The starting design is an 80-residue minibinder that lies along an extended stretch of its target, a fibronectin type III domain-containing protein from Cellulosimicrobium. Every structure and binding effect here is a computational prediction, with no experimental measurement behind it.

Target: QLKVLGKPEAPATPQVLEVRSKTVVLTWDPPNNNGADITGYTVRSQNGYEKACGTTTCTLDGLTNNVEYTFTVYATNAVGDGPASPASAVARPDEKPDPPAAPTLEFGDTSLT

Starting design: SNEGVDRVRVRVFNEDETLLLKDETFTGVDISKPLTVRVPDSKTEGVDVDKVVAITEVISLNGRSYPWRFTAEEMEIIRN

Computed backbone of the complex, before any changes:
Amino acid sequence: QLKVLGKPEAPATPQVLEVRSKTVVLTWDPPNNNGADITGYTVRSQNGYEKACGTTTCTLDGLTNNVEYTFTVYATNAVGDGPASPASAVARPDEKPDPPAAPTLEFGDTSLT
Amino acid sequence: SNEGVDRVRVRVFNEDETLLLKDETFTGVDISKPLTVRVPDSKTEGVDVDKVVAITEVISLNGRSYPWRFTAEEMEIIRN
């Protein structure tokens, strides 16, 4: 039986697993490899971010807090780069805020006491 | 930082946190400055107001909640 090798298929929509400061963890299922082993993945955002990932769960670091990102992923094999997935849900990295000031409590009513 | 804050929720409790005295949510505020929460007399019967506790919950735009607990000694308390 002849083996016909192709580029990988597009992954299904990647899932946002975790969002933290400057960081998103993205995960996806491996796509059909079309006969040649997948050698890696590339994640891209709508605003030009790009990261190479060796596995199907990838920590995307170096992001800007409070910027909304969507991500696509494509797989690569010896034949070449496959098509990109649909975009992920929006992810917005943030960080724990600075400690707030202690509140001021006023006990009583509006009448004179 | 204040960036990414959606709202701040302040809950005021008696000393052992078994009685909620006030639950107030603030939007568009600077968290570095004290928020004023008024607790009416009707809520304080039998409560030692010098021993109350507040929980300030800073809620981010992506819905994450960060609580801080303040004891009476850490707050300015005004009686009218």

Residues numbered above 80 are the target's; lower numbers are the binder's unless marked otherwise. Binder residues 35–39 and 76–80 flank the target's T104–G108 segment, pairing with it through backbone hydrogen bonds. Nonpolar side chains gather around L105 and F107, while V58, Y66, W68 and F70 cover the proline-rich run from P97 to P103. Each round alters the parent, the best design so far.

## Round 1

What does T36I + P40D + S60Q + F70N do? It gives a better predicted binder, which becomes the parent. P40 hardly reached the target, whereas D40 hydrogen-bonds to the side chain and backbone of T110, despite the like charge of D109 nearby. Q60 trades serine's bond to D94 for one to the E95 backbone, and I36 still rests on E106. N70 keeps only A102 of the four residues phenylalanine covered. The new bonds may outweigh that loss, but we cannot credit any one substitution.

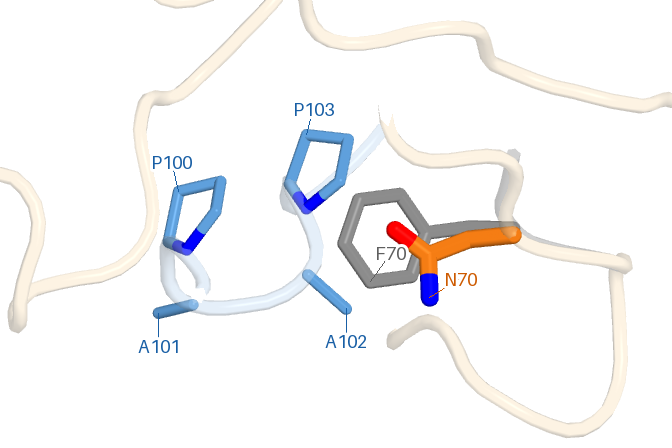
F70N beside the target's P100–P103, with the old side chain in gray, the new one in orange and target residues in blue. The close-ups each come from a single predicted structure, whose polar contacts are dashed; the text counts only contacts that most of the models share.

## Round 2

How does I36T + D41S + Q60E + P67F fare? The modelled interaction gets weaker. E60 loses the bond to E95 and puts a negative charge beside D94, a plausible source of repulsion. S41 keeps its backbone pairing with G108 but drops a second hydrogen bond there. T36 still touches E106, and position 67 has no steady contact in either form.

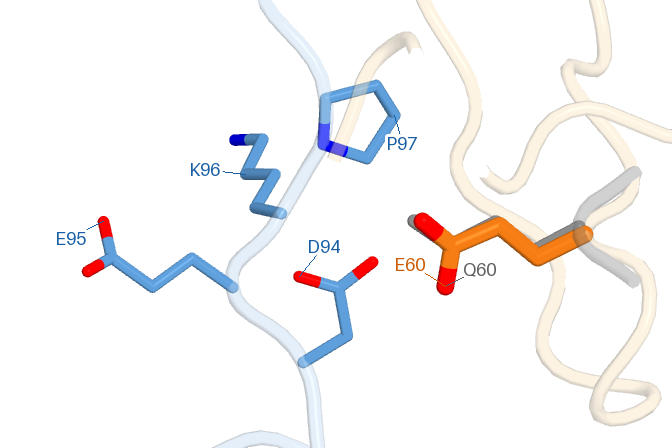
Q60E with the target's D94–P97.

## Round 3

Does V37L make a difference? Predicted binding is about the same, so the parent stays. Leucine adds a contact with L105 and preserves the bonds to T104 and E106. Those are backbone bonds, which either residue can supply.

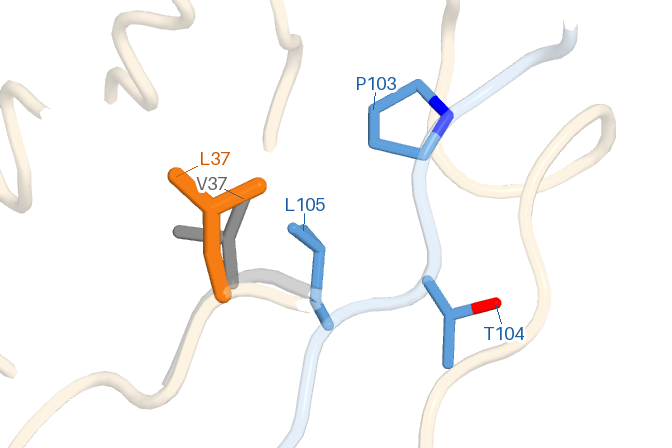
V37L next to the target's P103, T104 and L105.

## Round 4

What follows from V52W + Q60K + N62D + R64E? This is a poorer predicted binder. K60 forms a salt bridge with D94, and W52 reaches L105 as well as F107. However, D62 gives up asparagine's bond to the R92 backbone and sits near the acidic D94, while E64 loses the bond to the target's V19. Those costs may exceed the gains.

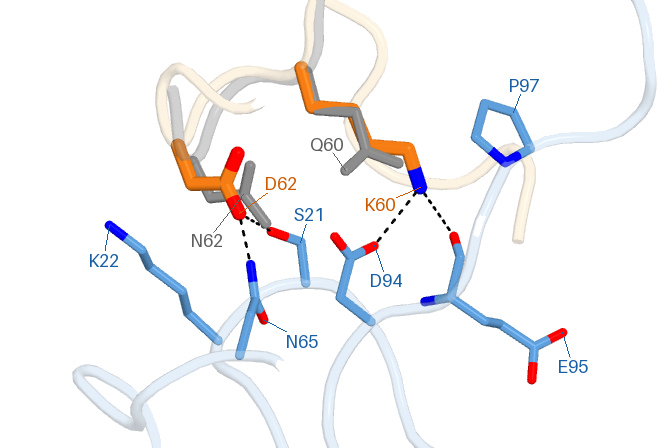
Q60K and N62D near the target's D94, E95 and P97, with the old binder laid onto the new pose.

## Round 5

Where does E3A + K33T + R64F + I78F take us? To a stronger modelled interaction, and a new parent. Arginine at 64 bonded to the backbone of the target's V19; phenylalanine instead lies across the target's L17, E18 and V19, and neighbouring S65 gains a backbone bond to the target's R20. F78 keeps isoleucine's contacts, A3 lets go of the target's N66, and position 33 remains marginal. The broader packing at 64 is an appealing explanation, though it is not tested alone.

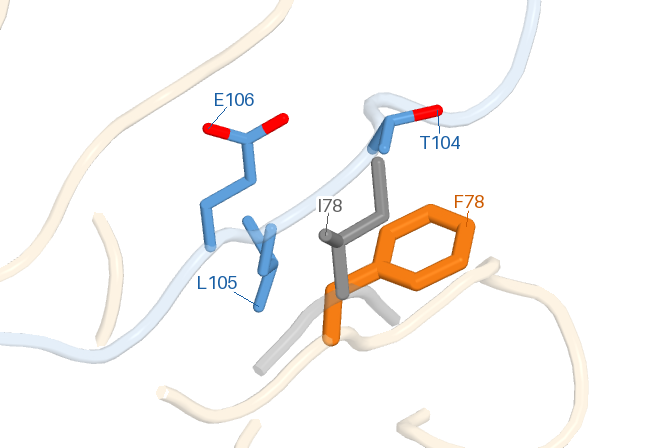
I78F against the target's T104, L105 and E106.

## Round 6

What about M75V alone? The result is a poorer predicted binder. Valine touches P103 and L105 just as methionine did, but a short, branched side chain may fill that space less well. Farther off, F64 loses the target's L17 and E18, hinting at a shift in how the binder sits.

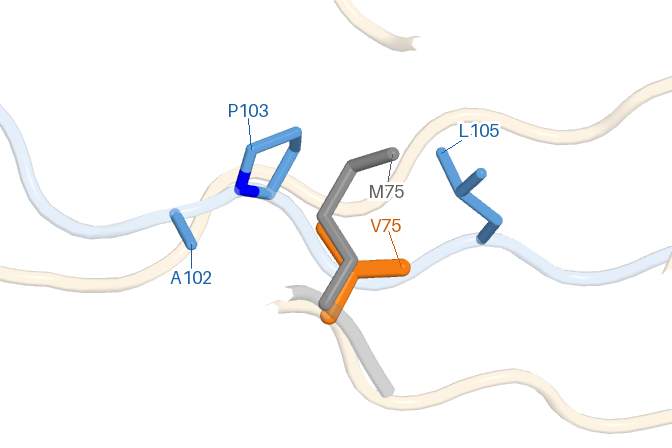
M75V with the target's A102, P103 and L105.

## Round 7

What happens with N2Y + Q60W + Y66W + E76W? The modelled interaction becomes much weaker. Y2 exchanges asparagine's hydrogen bonds to D98 for one to E95 and a contact with the target's R20. W60 loses its own bond to E95, W66 loses the target's R20, and W76 merely keeps the backbone bond to L105. The extra bulk seems to bring little new packing while disrupting polar contacts.

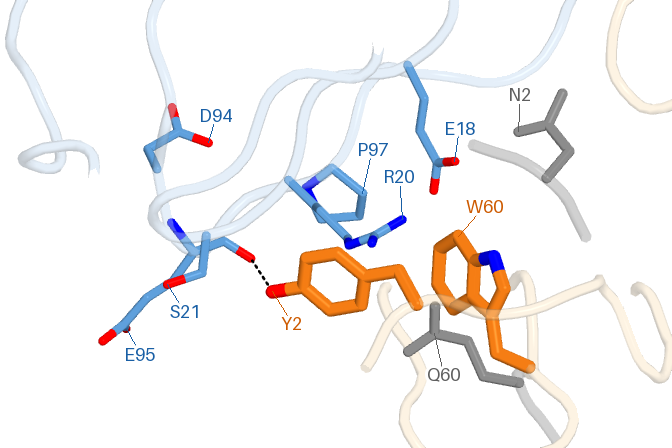
N2Y and Q60W near the target's R20, D94, E95 and P97, with the old binder laid onto the new pose.

## Round 8

Does the extra methylene of N80Q matter? Yes, it makes a poorer predicted binder. Glutamine retains the backbone bond to F107 and adds contacts with G108 and the D109 backbone, so the local picture does not explain the result. Elsewhere, Q60 leaves P97 and F64 again loses the target's L17 and E18.

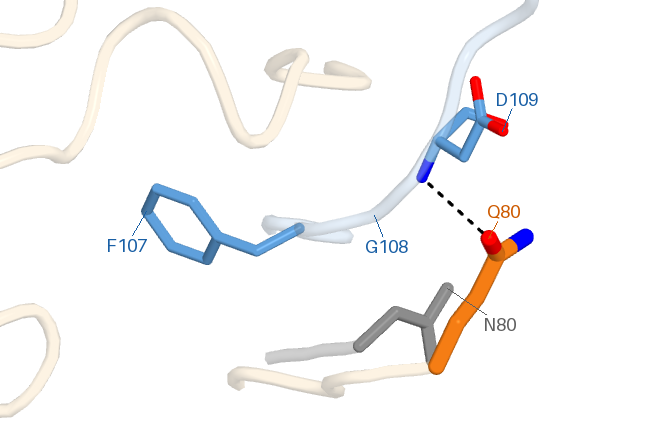
N80Q beside the target's F107, G108 and D109.

## Round 9

How does the design respond to L35V + Q60D + F64R + F78K? Its modelled interaction weakens sharply. D60 has no steady contact, R64 abandons the target's L17–V19 patch, and K78 keeps its backbone bonds but no longer covers T104. V35 gains P103, apparently too little to offset losses at three sites.

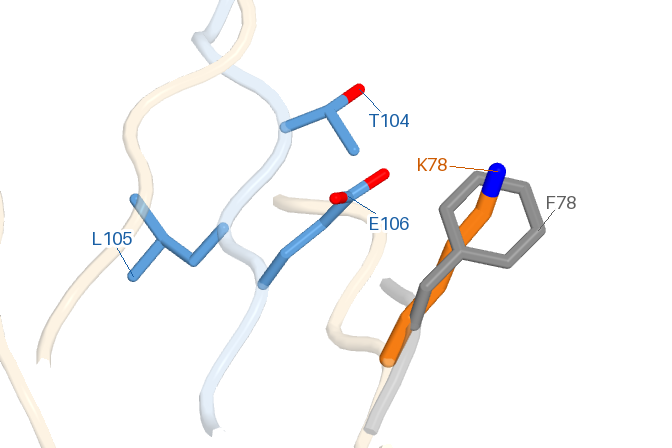
F78K alongside the target's T104, L105 and E106.

## Round 10

And V37N + T56M + F64Y + Y66W? The predicted binder is poorer than its parent. N37 keeps the backbone pairing but sets a polar amide against L105, which probably suits a hydrocarbon neighbour better. Y64 bonds to the target's V19 while losing its L17 and E18, and W66 loses the target's R20. M56 extends from P100 to P103 without rescuing the combination.

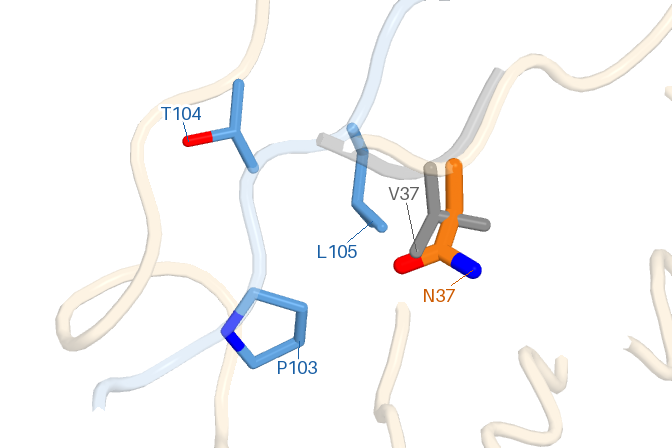
V37N near the target's P103, T104 and L105.

## Round 11

What does a ring bring in L35Y? The modelled interaction is essentially unchanged, and we keep the parent. Both residues meet the target only through a backbone bond to T104, which would explain why the swap matters so little.

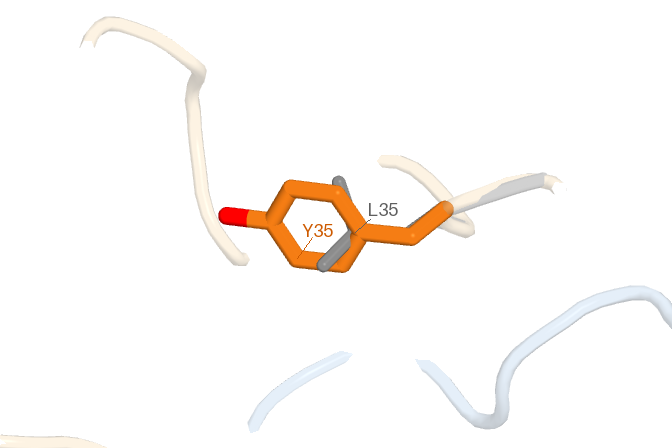
L35Y, with no target residue close enough to be drawn.

## Round 12

What comes of L35V + I36T + D41I + F78I? A weaker modelled interaction. Backbone pairing survives, but I41 lacks aspartate's additional bond to G108, and T36 only grazes T104 and E106. I78 touches the same residues as phenylalanine, with less surface to offer. Several small losses may be adding up.

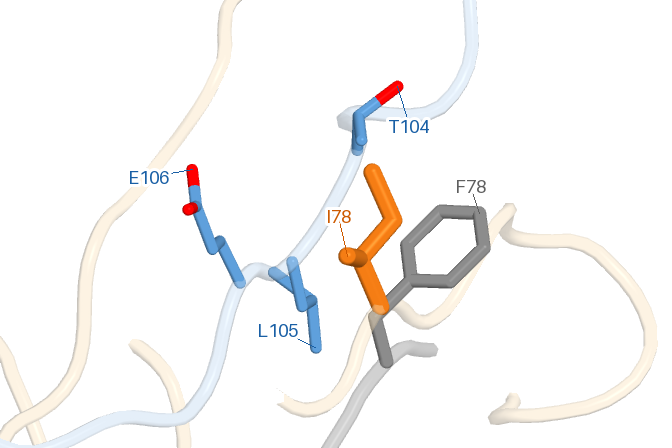
F78I by the target's T104, L105 and E106.

## Round 13

How much can V12T change, when it only swaps a methyl for a hydroxyl? It yields a far poorer predicted binder. V12 packed against L105, but the variant cannot be placed reliably on the target, so its contacts are unknown. A buried hydroxyl might disturb either the pocket for L105 or the binder's own core.

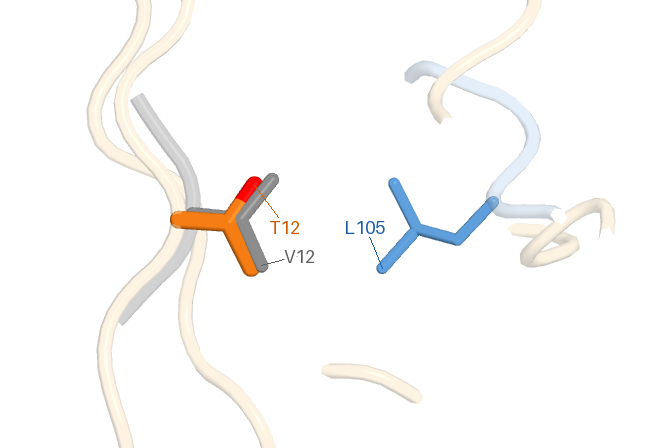
V12T near the target's L105, with the variant laid onto the earlier design's pose.

## Round 14

What is the effect of A54I + F64L + Y66S + R79Q? The modelled interaction gets far weaker. I54 adds L105 to its contact with P103, and Q79 settles against F107. Yet L64 scarcely reaches the target's V19, and S66 loses the target's R20 and K96, keeping only P97. Removing two rings probably leaves this end of the interface underpacked.

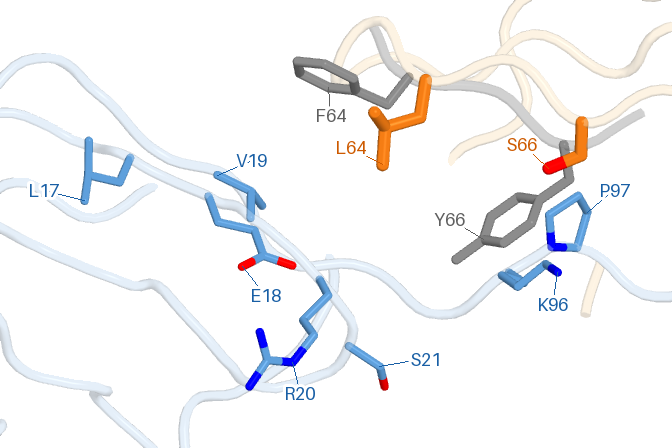
Y66S and F64L with the target's L17–S21, K96 and P97.

## Round 15

What does I36T do by itself? It leaves predicted binding about level, and the parent stands. Threonine rests on E106 as isoleucine does, suggesting that this substitution was not the main cost in rounds 2 and 12.

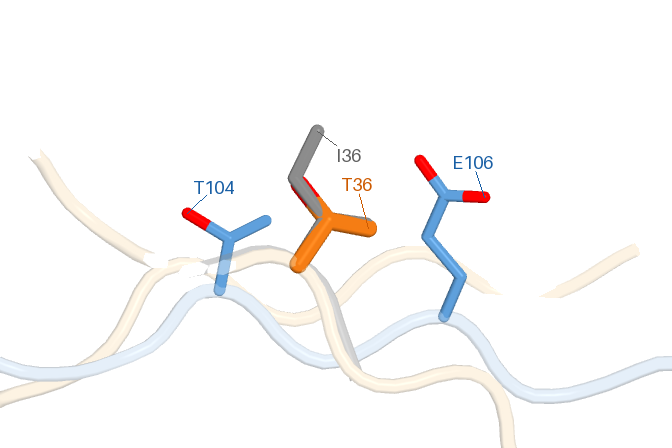
I36T beside the target's T104 and E106.

## Round 16

Does the shorter amide of Q60N behave like the longer one? No, this is a much poorer predicted binder. Asparagine bonds to D94 but loses the E95 backbone and P97. N62 also loses its bond to R92, and F64 shifts off the target's L17 and E18. Glutamine's reach appears to help hold this region in position.

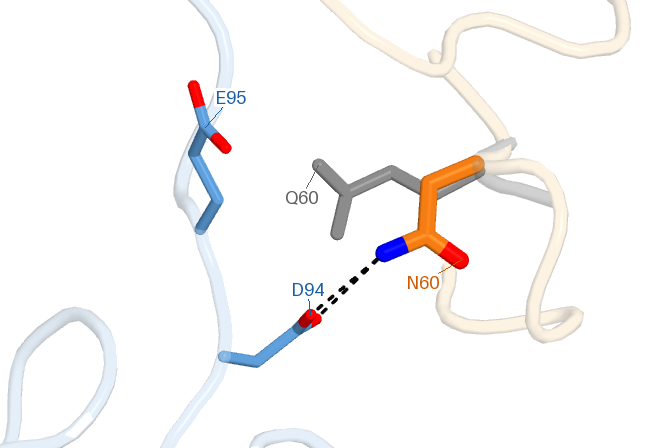
Q60N with the target's D94 and E95, the old binder laid onto the new pose.

## Round 17

What happens when G4I adds a side chain near the N-terminus? The modelled interaction gets stronger, and the substitution is kept. Glycine only brushed D94, whereas I4 hydrogen-bonds to it through the backbone, and S1 gains contacts with K96, P97 and D98. Isoleucine may restrict a flexible tail to a shape that fits the target.

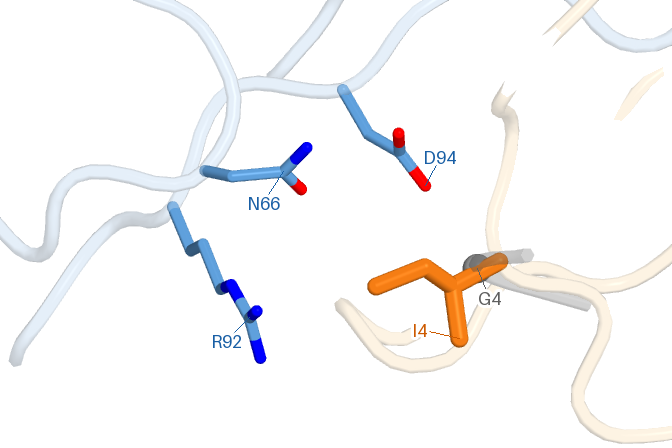
G4I near the target's N66, R92 and D94.

## What the target wants

The round 17 design is the best overall, a far better predicted binder than the start, with a confidently modelled interface. It carries E3A + G4I + K33T + T36I + P40D + S60Q + R64F + F70N + I78F.

Final design: SNAIVDRVRVRVFNEDETLLLKDETFTGVDISTPLIVRVDDSKTEGVDVDKVVAITEVIQLNGFSYPWRNTAEEMEIFRN

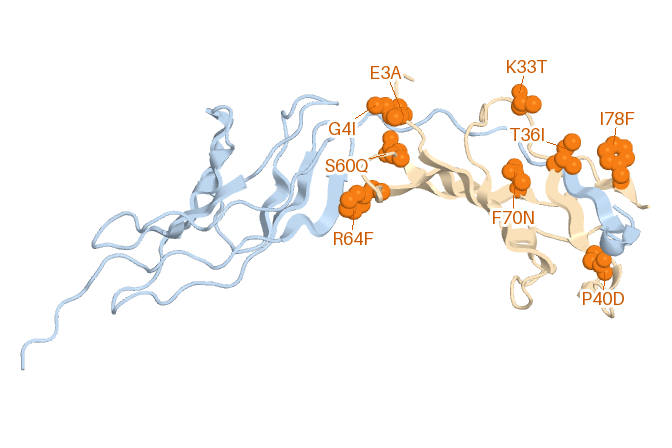
The final complex, with the target in pale blue, the binder in pale orange and side chains that differ from the start as orange spheres.

The predictions favor backbone pairing on both sides of T104–G108, supported by nonpolar side chains around L105 and F107, particularly valine at 12 and methionine at 75. Positions 35, 36 and 37 tolerate the single swaps tried. Along the prolines and the target's L17–R20, the best designs present aromatic rings: F64, Y66 and W68. Near D94–P97, the predictions favor glutamine at 60 and isoleucine at 4. The preferences for F64, Y66, F78 and the hydrogen-bonding D40, D41 and N62 are less certain, since they rest on combined substitutions.

They disfavor a hydroxyl at 12, shortening 60 to asparagine or 75 to valine, and lengthening 80 to glutamine. Acidic side chains at 60 or 62, close to D94, appear only in poorer predicted binders. Finally, an added contact is no guarantee of a stronger modelled interaction, especially when the packing of F64 loosens elsewhere.